Biochemist: A phenylalanine sits beside a proline in a loop of our target, a BON domain-containing protein from an Acidobacteriota bacterium. The target sequence is: MTTMLHTIECPPSASPTSAAASSASAAPAATAPGVDAARVTAQLRYQIGKLPFFSVFDDISATFQDGVATLRGAVRRPSLRPAAEHAALAVEGVERVDNQVELLPKSRFDDQIRQQAAHQIYNHGKLARCGVQSMPPVRILVRHGDVTLVGCVTSAREREAAGLLASQVPGVFSVTNELRVESPRTV

The starting 65-residue minibinder is: MKFEIILIFDDETSVESIKKYLKEKLSFEDVKEALYNVKIGKIENISDNAAIALHKLYEEMEAEQ

Computed backbone of the complex, before any changes:
């Protein structure tokens, strides 16, 4: 008898699709004079990652253009949406925030998946321990039994292991593995 | 020997009250470990005010090092 879960597909390339400002975004560097967009973007990520409620179950990415910080992603705690917006407004150079962060569904079923997936990935794996005020390397988004893994790991083995561990959690319908493989950053 | 203590603060308990209480009970290393466990999902039932208090306590204690 077939007990098939659907096939897990990972992108053939680890290239970031969002940051790909890939050919289509012809003006990704169009920023106001005197503002370093890369510095603002890095500061946005830092401030979001240090929020008291930001955990492995949340993902918020930020882009910055023409004084506007755009926040995208999904969070489990409703209070994290306004908290991220306030943190982003406090960053020097940010004049306005476009908050497109979504709220993940409230579900006891999804919460059981979250707990088990985090346990397997963070207790079982060899992931570097993140700082208490930094963004966790692997974020685990759960929506109606569908798991999406986002973030960065240092090897293809870590990426594949995280995906496999998530897929083995009882009740998971699918795993979308969006982890990128990057060398450890120089601090 | 290891004990687990569950501290329950209702939504009306102020951040400052929680911070004062935790400062009396936790070392800097305890605060760091608690924050990490919140971050990776080992502690899921922390209230918003307790999480804020823990973060503020961390920043205060770090500055005192």
């Amino acid at each position: 008898m077939t007990t098939m879960l659907h096939t897990i597909e990972c992108p053939p390339s680890a290239s970031p699709t969002s940051a790909a400002a890939s050919s289509a975004s012809a003006a990704p560097a169009a920023t106001a004079p005197g503002v370093d967009a890369a510095r603002v973007t890095a500061q946005l990520r830092y401030q979001i990652g240090k929020l008291p409620f930001f955990s492995v179950f949340d993902d918020i990415s930020a882009t910055f253009q023409d004084g506007v910080a755009t926040l995208r992603g999904a969070v489990r705690r409703p209070s994290l949406r306004p908290a991220a917006e306030h943190a982003a407004l406090a960053v020097e150079g940010v004049e306005r925030v476009d908050n497109q962060v979504e709220l993940l569904p409230k579900s006891r079923f999804d919460d059981q998946i979250r707990q088990q997936a985090a346990h397997q990935i963070y207790n079982h794996g060899k992931l570097a321990r993140c700082g208490v005020q930094s963004m966790p390397p692997v974020r685990i988004l759960v929506r109606h039994g569908d798991v999406t893994l986002v973030g960065c790991v240092t090897s293809a083995r870590e990426r594949e292991a995280a995906g496999l561990l998530a897929s083995q959690v009882p009740g998971v319908f699918s795993v979308t593995n969006e982890l990128r493989v990057e060398s450890p950053r120089t601090v | 020997m290891k004990f687990e203590i569950i501290l329950i603060f209702d939504d009306e308990t102020s951040v400052e009250s929680i911070k004062k209480y935790l400062k009396e009970k936790l070392s800097f290393e305890d605060v760091k470990e608690a924050l990490y466990n919140v971050k990776i999902g080992k502690i899921e039932n922390i209230s918003d005010n307790a999480a804020i208090a823990l973060h503020k306590l961390y920043e205060e204690m770090e500055a005192e090092q």

How do they meet?

Structural biologist: Binder helix 4 covers that pair, Pro52 and Phe53, while helix 3 reaches the target loop carrying Arg129 and Val132. All structures and binding effects here are computed estimates that experiments would have to confirm.

Biochemist: Say we put Gly41Val and Ala51Met into the binder. Gain, loss or no real change?

Structural biologist: A large predicted loss. Binder Gly41, in a loop, grazes target Val56 and Phe57, and Ala51 rests on the target's Pro52 and Phe53. The variant cannot be placed confidently. Crowding is plausible, but either substitution could be responsible.

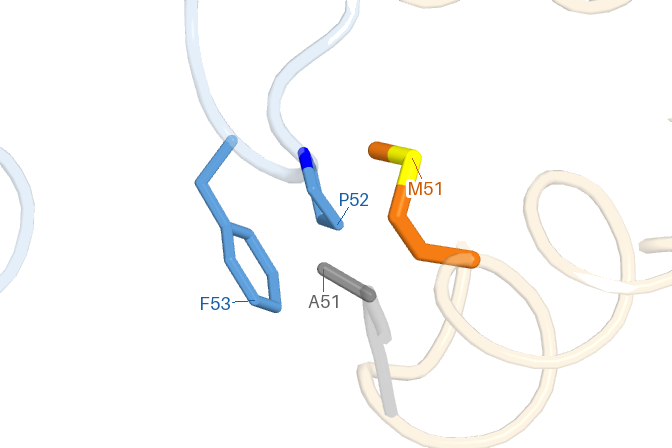
Ala51Met beside target Pro52 and Phe53, with the old side chain gray, the new one orange and target residues blue. Only one of the repeated predictions is pictured each time, with dashes for its possible hydrogen bonds; the text counts only contacts that most of the models share.

Biochemist: Claim: Ala51Ile improves on the starting design. Agree or disagree?

Structural biologist: Agree, it is predicted to bind better, so we keep it. Isoleucine meets the same target Pro52 and Phe53 as alanine. Its larger nonpolar surface probably covers those rings more fully, although a few contacts elsewhere disappear.

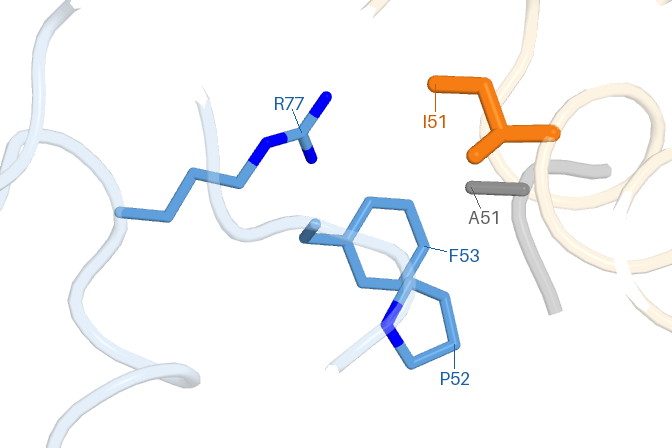
Ala51Ile with target Pro52, Phe53 and Arg77.

Biochemist: Up, down or flat for Leu35Met with Ile52Leu?

Structural biologist: Predicted binding goes up, and both carry forward. Binder Met35 keeps leucine's contact with target Val132, while binder Leu52 reaches target Pro52 as well as Phe53. The binder's Ile46 also regains a backbone hydrogen bond to target Arg77. A closer hydrophobic fit seems likely, but neither substitution is tested alone.

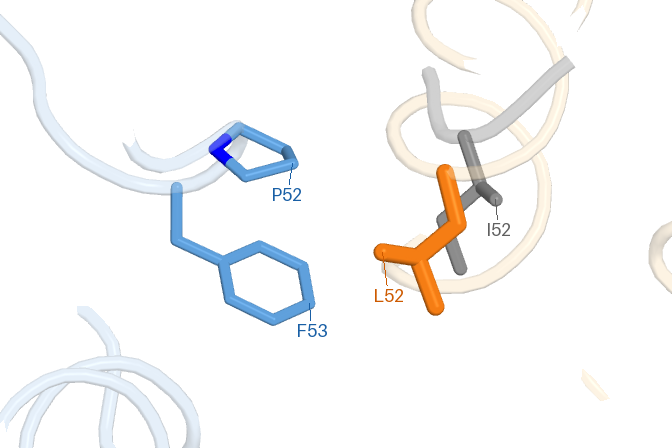
Binder Ile52Leu against target Pro52 and Phe53.

Biochemist: What does Ile46Glu do to predicted affinity?

Structural biologist: It lowers the estimate. This loop position loses its backbone bond to target Arg77, and glutamate finds no lasting partner despite that nearby positive charge. Binder Ile51 also leaves target Pro52 and Arg77. Perhaps a charge here unsettles the neighboring packing.

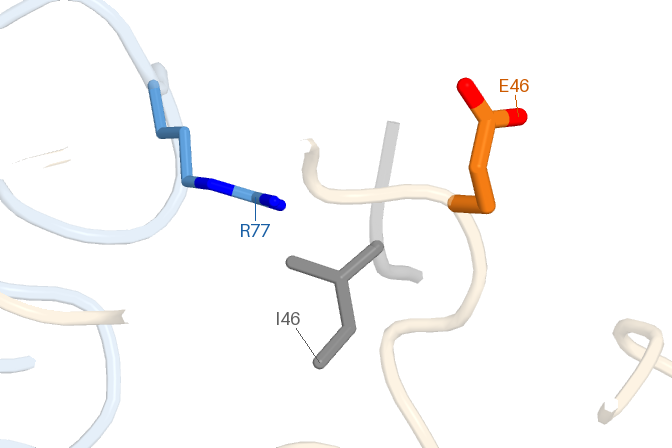
Ile46Glu near target Arg77.

Biochemist: Is Glu33Pro worth pursuing?

Structural biologist: No, modelled binding is far worse. Binder Glu33 forms a salt bridge with target Arg129, whereas the variant has no reliable docked arrangement. Proline removes the charge and lacks the amide hydrogen that helices use, so it may also distort helix 3.

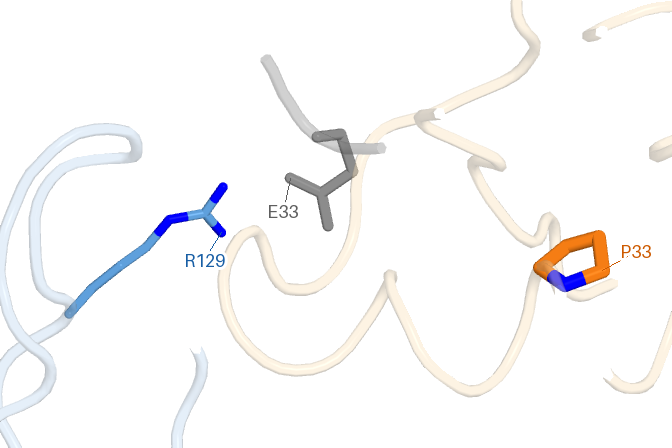
Glu33Pro near target Arg129, with the variant laid onto the earlier design's pose.

Biochemist: Does Gly41Gln with Asp48Gln lose affinity?

Structural biologist: No, predicted affinity is about the same, and the best design so far stays. Binder Gln41 settles against target Phe57, which glycine only brushes. Binder Gln48 still touches target Phe53 but gives up aspartate's salt bridge to Arg77 and hydrogen bond to Ser79. The binder shifts, and gains may offset losses.

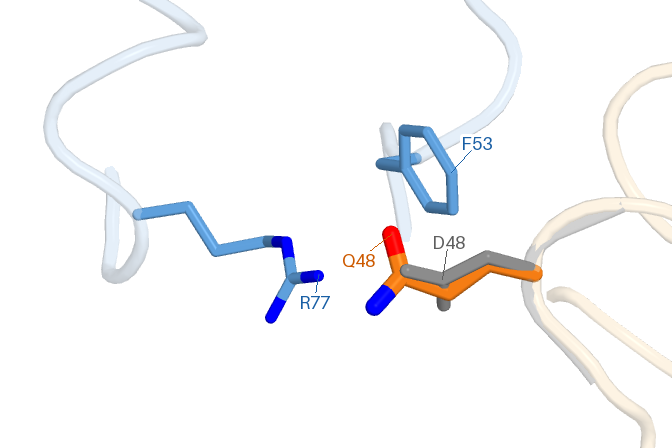
Asp48Gln with target Phe53 and Arg77, the old binder laid onto the new pose.

Biochemist: Suppose we introduce Ile40Leu and Asp48Met. Gain, loss or neither?

Structural biologist: A large computed loss. Binder Leu40 contacts target Val56 and Tyr122, as isoleucine does. Binder Met48 keeps target Phe53 but loses the polar links, and binder Ile46 and Ile51 also let go of target Arg77. That could explain it, though leucine's different shape may contribute.

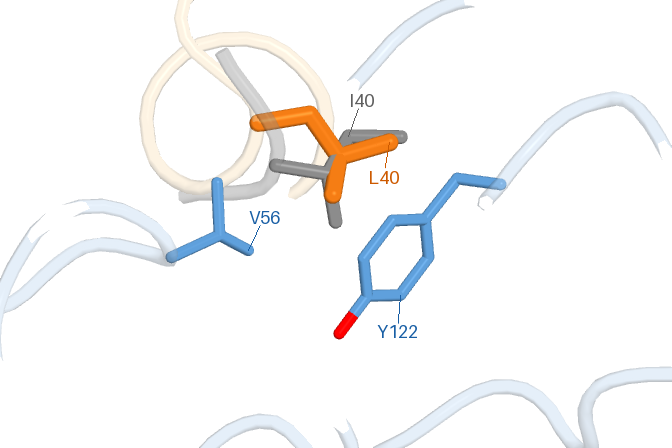
Ile40Leu beside target Val56 and Tyr122.

Biochemist: Claim: Met35Gln with Leu52Met beats the best design so far. Agree?

Structural biologist: Disagree; it is predicted to bind far worse. Binder Met52 retains target Pro52 and Phe53, but binder Gln35 loses target Val132. The pose moves and the bridge to target Arg129 breaks. A polar amide probably suits valine poorly, although this round cannot separate the substitutions.

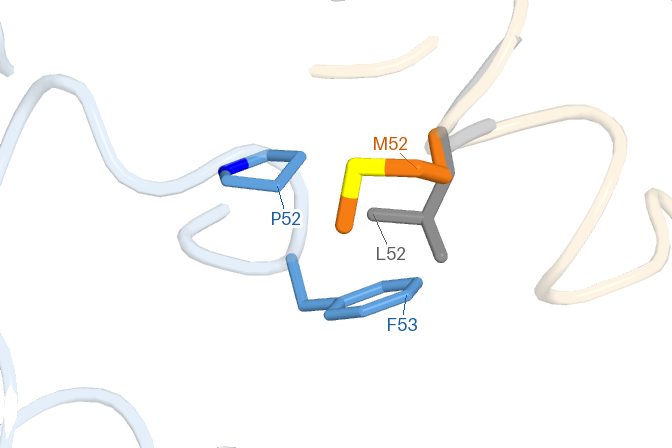
Binder Leu52Met with target Pro52 and Phe53, the old binder laid onto the new pose.

Biochemist: Asp48Pro: up, down or flat?

Structural biologist: Down, by prediction. Proline still lies against target Phe53 but cannot reproduce aspartate's bonds to target Arg77 and Ser79. The binder repositions, losing its bridge to target Arg129 and some packing on Val132. Both the missing charge and the constrained backbone may matter.

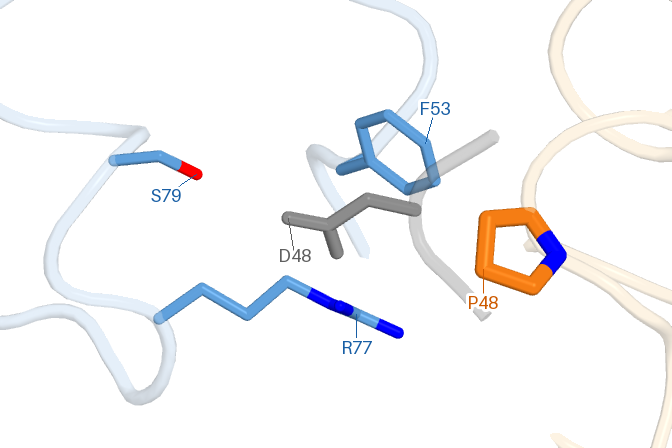
Asp48Pro with target Phe53, Arg77 and Ser79.

Biochemist: Tell me what Tyr36Phe with His55Gln does.

Structural biologist: It lowers expected affinity. Binder Phe36 keeps target Arg129 and adds Cys130, while binder Gln55 stays on target Pro52, like histidine. Elsewhere, the Arg129 salt bridge and binder Glu59's hydrogen bond to target Gln133 disappear, so the cost may be indirect.

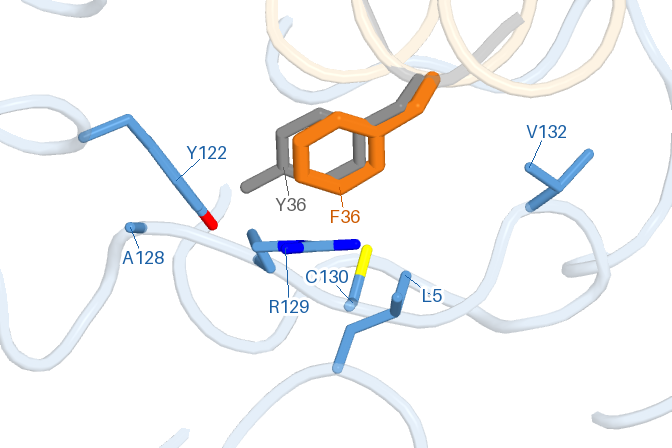
Tyr36Phe among target residues including Tyr122, Arg129, Cys130 and Val132.

Biochemist: Is Ile46Thr with Ser47Trp worth pursuing?

Structural biologist: No, predicted binding falls sharply. Binder Thr46 only skims target Arg77, without the backbone bond, and Trp47 loses serine's faint contact there. The binder shifts, shedding contacts with target Arg129 and Val132, which suggests this loop influences how helix 3 sits.

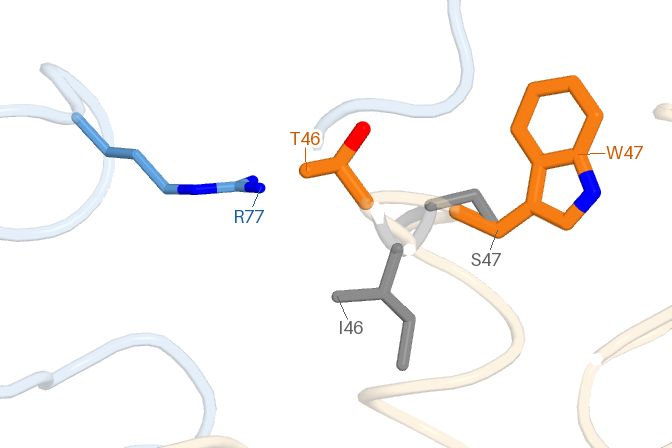
Ile46Thr and Ser47Trp near target Arg77.

Biochemist: Does Ile46Tyr lose affinity?

Structural biologist: No, it gains predicted affinity and becomes the best design so far. Yet the backbone bond to target Arg77 goes, and tyrosine has no persistent target partner, so its own contacts don't explain the gain. Changes elsewhere might: binder Glu44 pairs with target Arg76, Tyr36 reaches target Cys130, and Lys39 bonds to target Gly49's backbone.

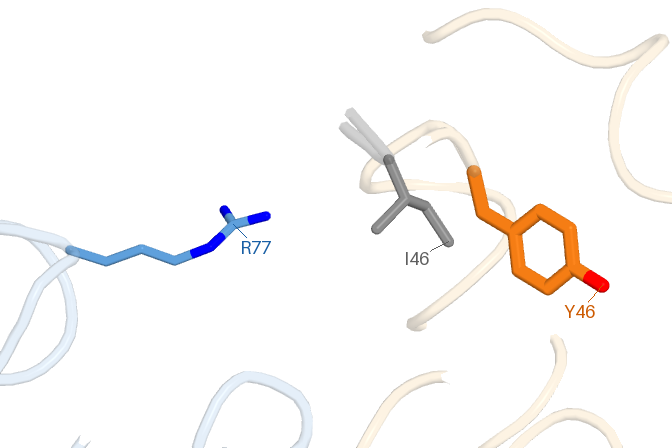
Ile46Tyr near target Arg77.

Biochemist: Say we make Tyr36Phe and Lys39Asp. Gain, loss or no real change?

Structural biologist: A large predicted loss, with no trustworthy placement. Binder Tyr36 lies against target Arg129 and Cys130, while Lys39 hydrogen-bonds to the target backbone at Gly49, Phe54 and Ser134. Backbone carbonyls suit lysine's long, positive side chain, and aspartate is short and negative. That makes Lys39Asp the likelier cause, though it isn't isolated.

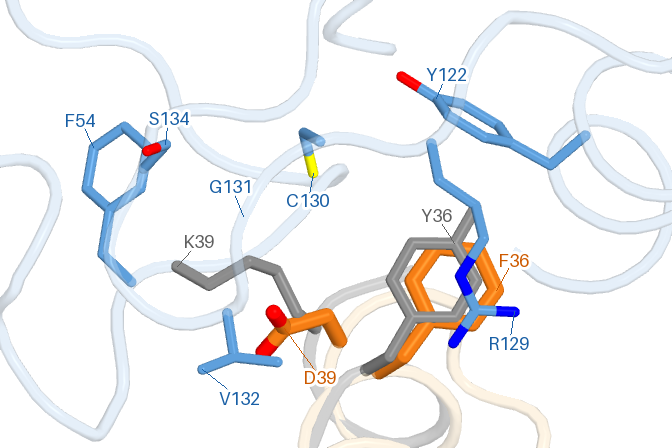
Lys39Asp and Tyr36Phe laid onto the earlier design's pose, near target Phe54, Arg129, Cys130, Val132 and Ser134.

Biochemist: Claim: Ile40Val with Leu52Met is an improvement. Agree or disagree?

Structural biologist: Disagree; computed binding is worse. Binder Val40 still touches target Tyr122, and Met52 still covers target Pro52 and Phe53. A hydrogen bond to target Asn123 appears as one to Gln115 vanishes. These contacts offer no clear explanation.

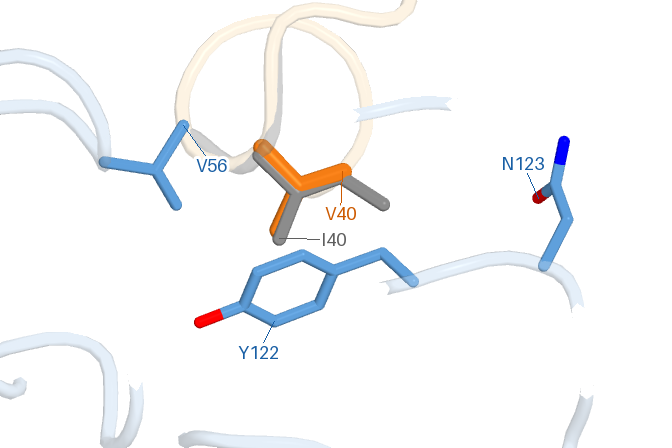
Ile40Val with target Val56, Tyr122 and Asn123.

Biochemist: Up, down or flat for Glu44Leu with Ile51Val?

Structural biologist: Far down in predicted binding. Binder Leu44 trades glutamate's salt bridge to target Arg76 and hydrogen bond to Gln115 for packing on target Phe57, Asp111 and Gln115, plus a backbone bond to Arg76. Binder Val51 touches target Pro52 as well as Phe53, but is smaller than isoleucine. Lost charge pairing or lost bulk may outweigh the new contacts.

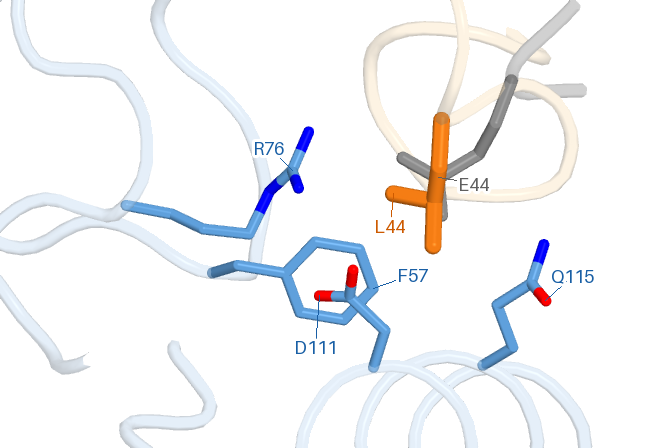
Glu44Leu with target Phe57, Arg76, Asp111 and Gln115.

Biochemist: Which design comes out best overall?

Structural biologist: The one carrying Leu35Met, Ile46Tyr, Ala51Ile and Ile52Leu. It is predicted to bind far better than the start, with a confidently modelled interface. Its sequence is: MKFEIILIFDDETSVESIKKYLKEKLSFEDVKEAMYNVKIGKIENYSDNAILALHKLYEEMEAEQ

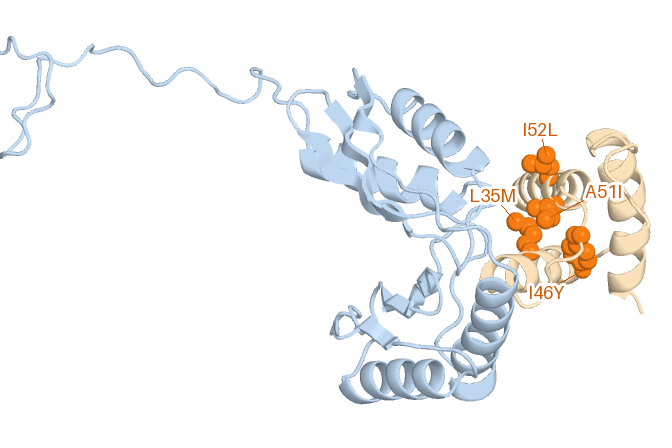
The final complex, with the target pale blue, the binder pale orange and side chains that differ from the start as orange spheres.

Biochemist: So what does this target want from a binder?

Structural biologist: The predictions favor branched hydrophobic side chains, Ile51 and Leu52, over the target's Pro52 and Phe53. On helix 3, they favor Lys39 reaching the target backbone, flanked by Met35 on target Val132, Tyr36 on target Arg129 and Cys130, and Ile40 on target Tyr122. The binder's acidic Glu33, Glu44, Asp48 and Glu59 pair with target Arg129, Arg76, Arg77 and Lys50, respectively. Tyrosine is preferred at binder position 46, apparently for indirect reasons.

They disfavor proline at binder positions 33 and 48, and glutamate at 46. From paired substitutions, and so less certainly, they also argue against reversing the charge at 39, making 35 polar, reshaping Ile40, or replacing the acids at 44 and 48 with hydrophobic side chains.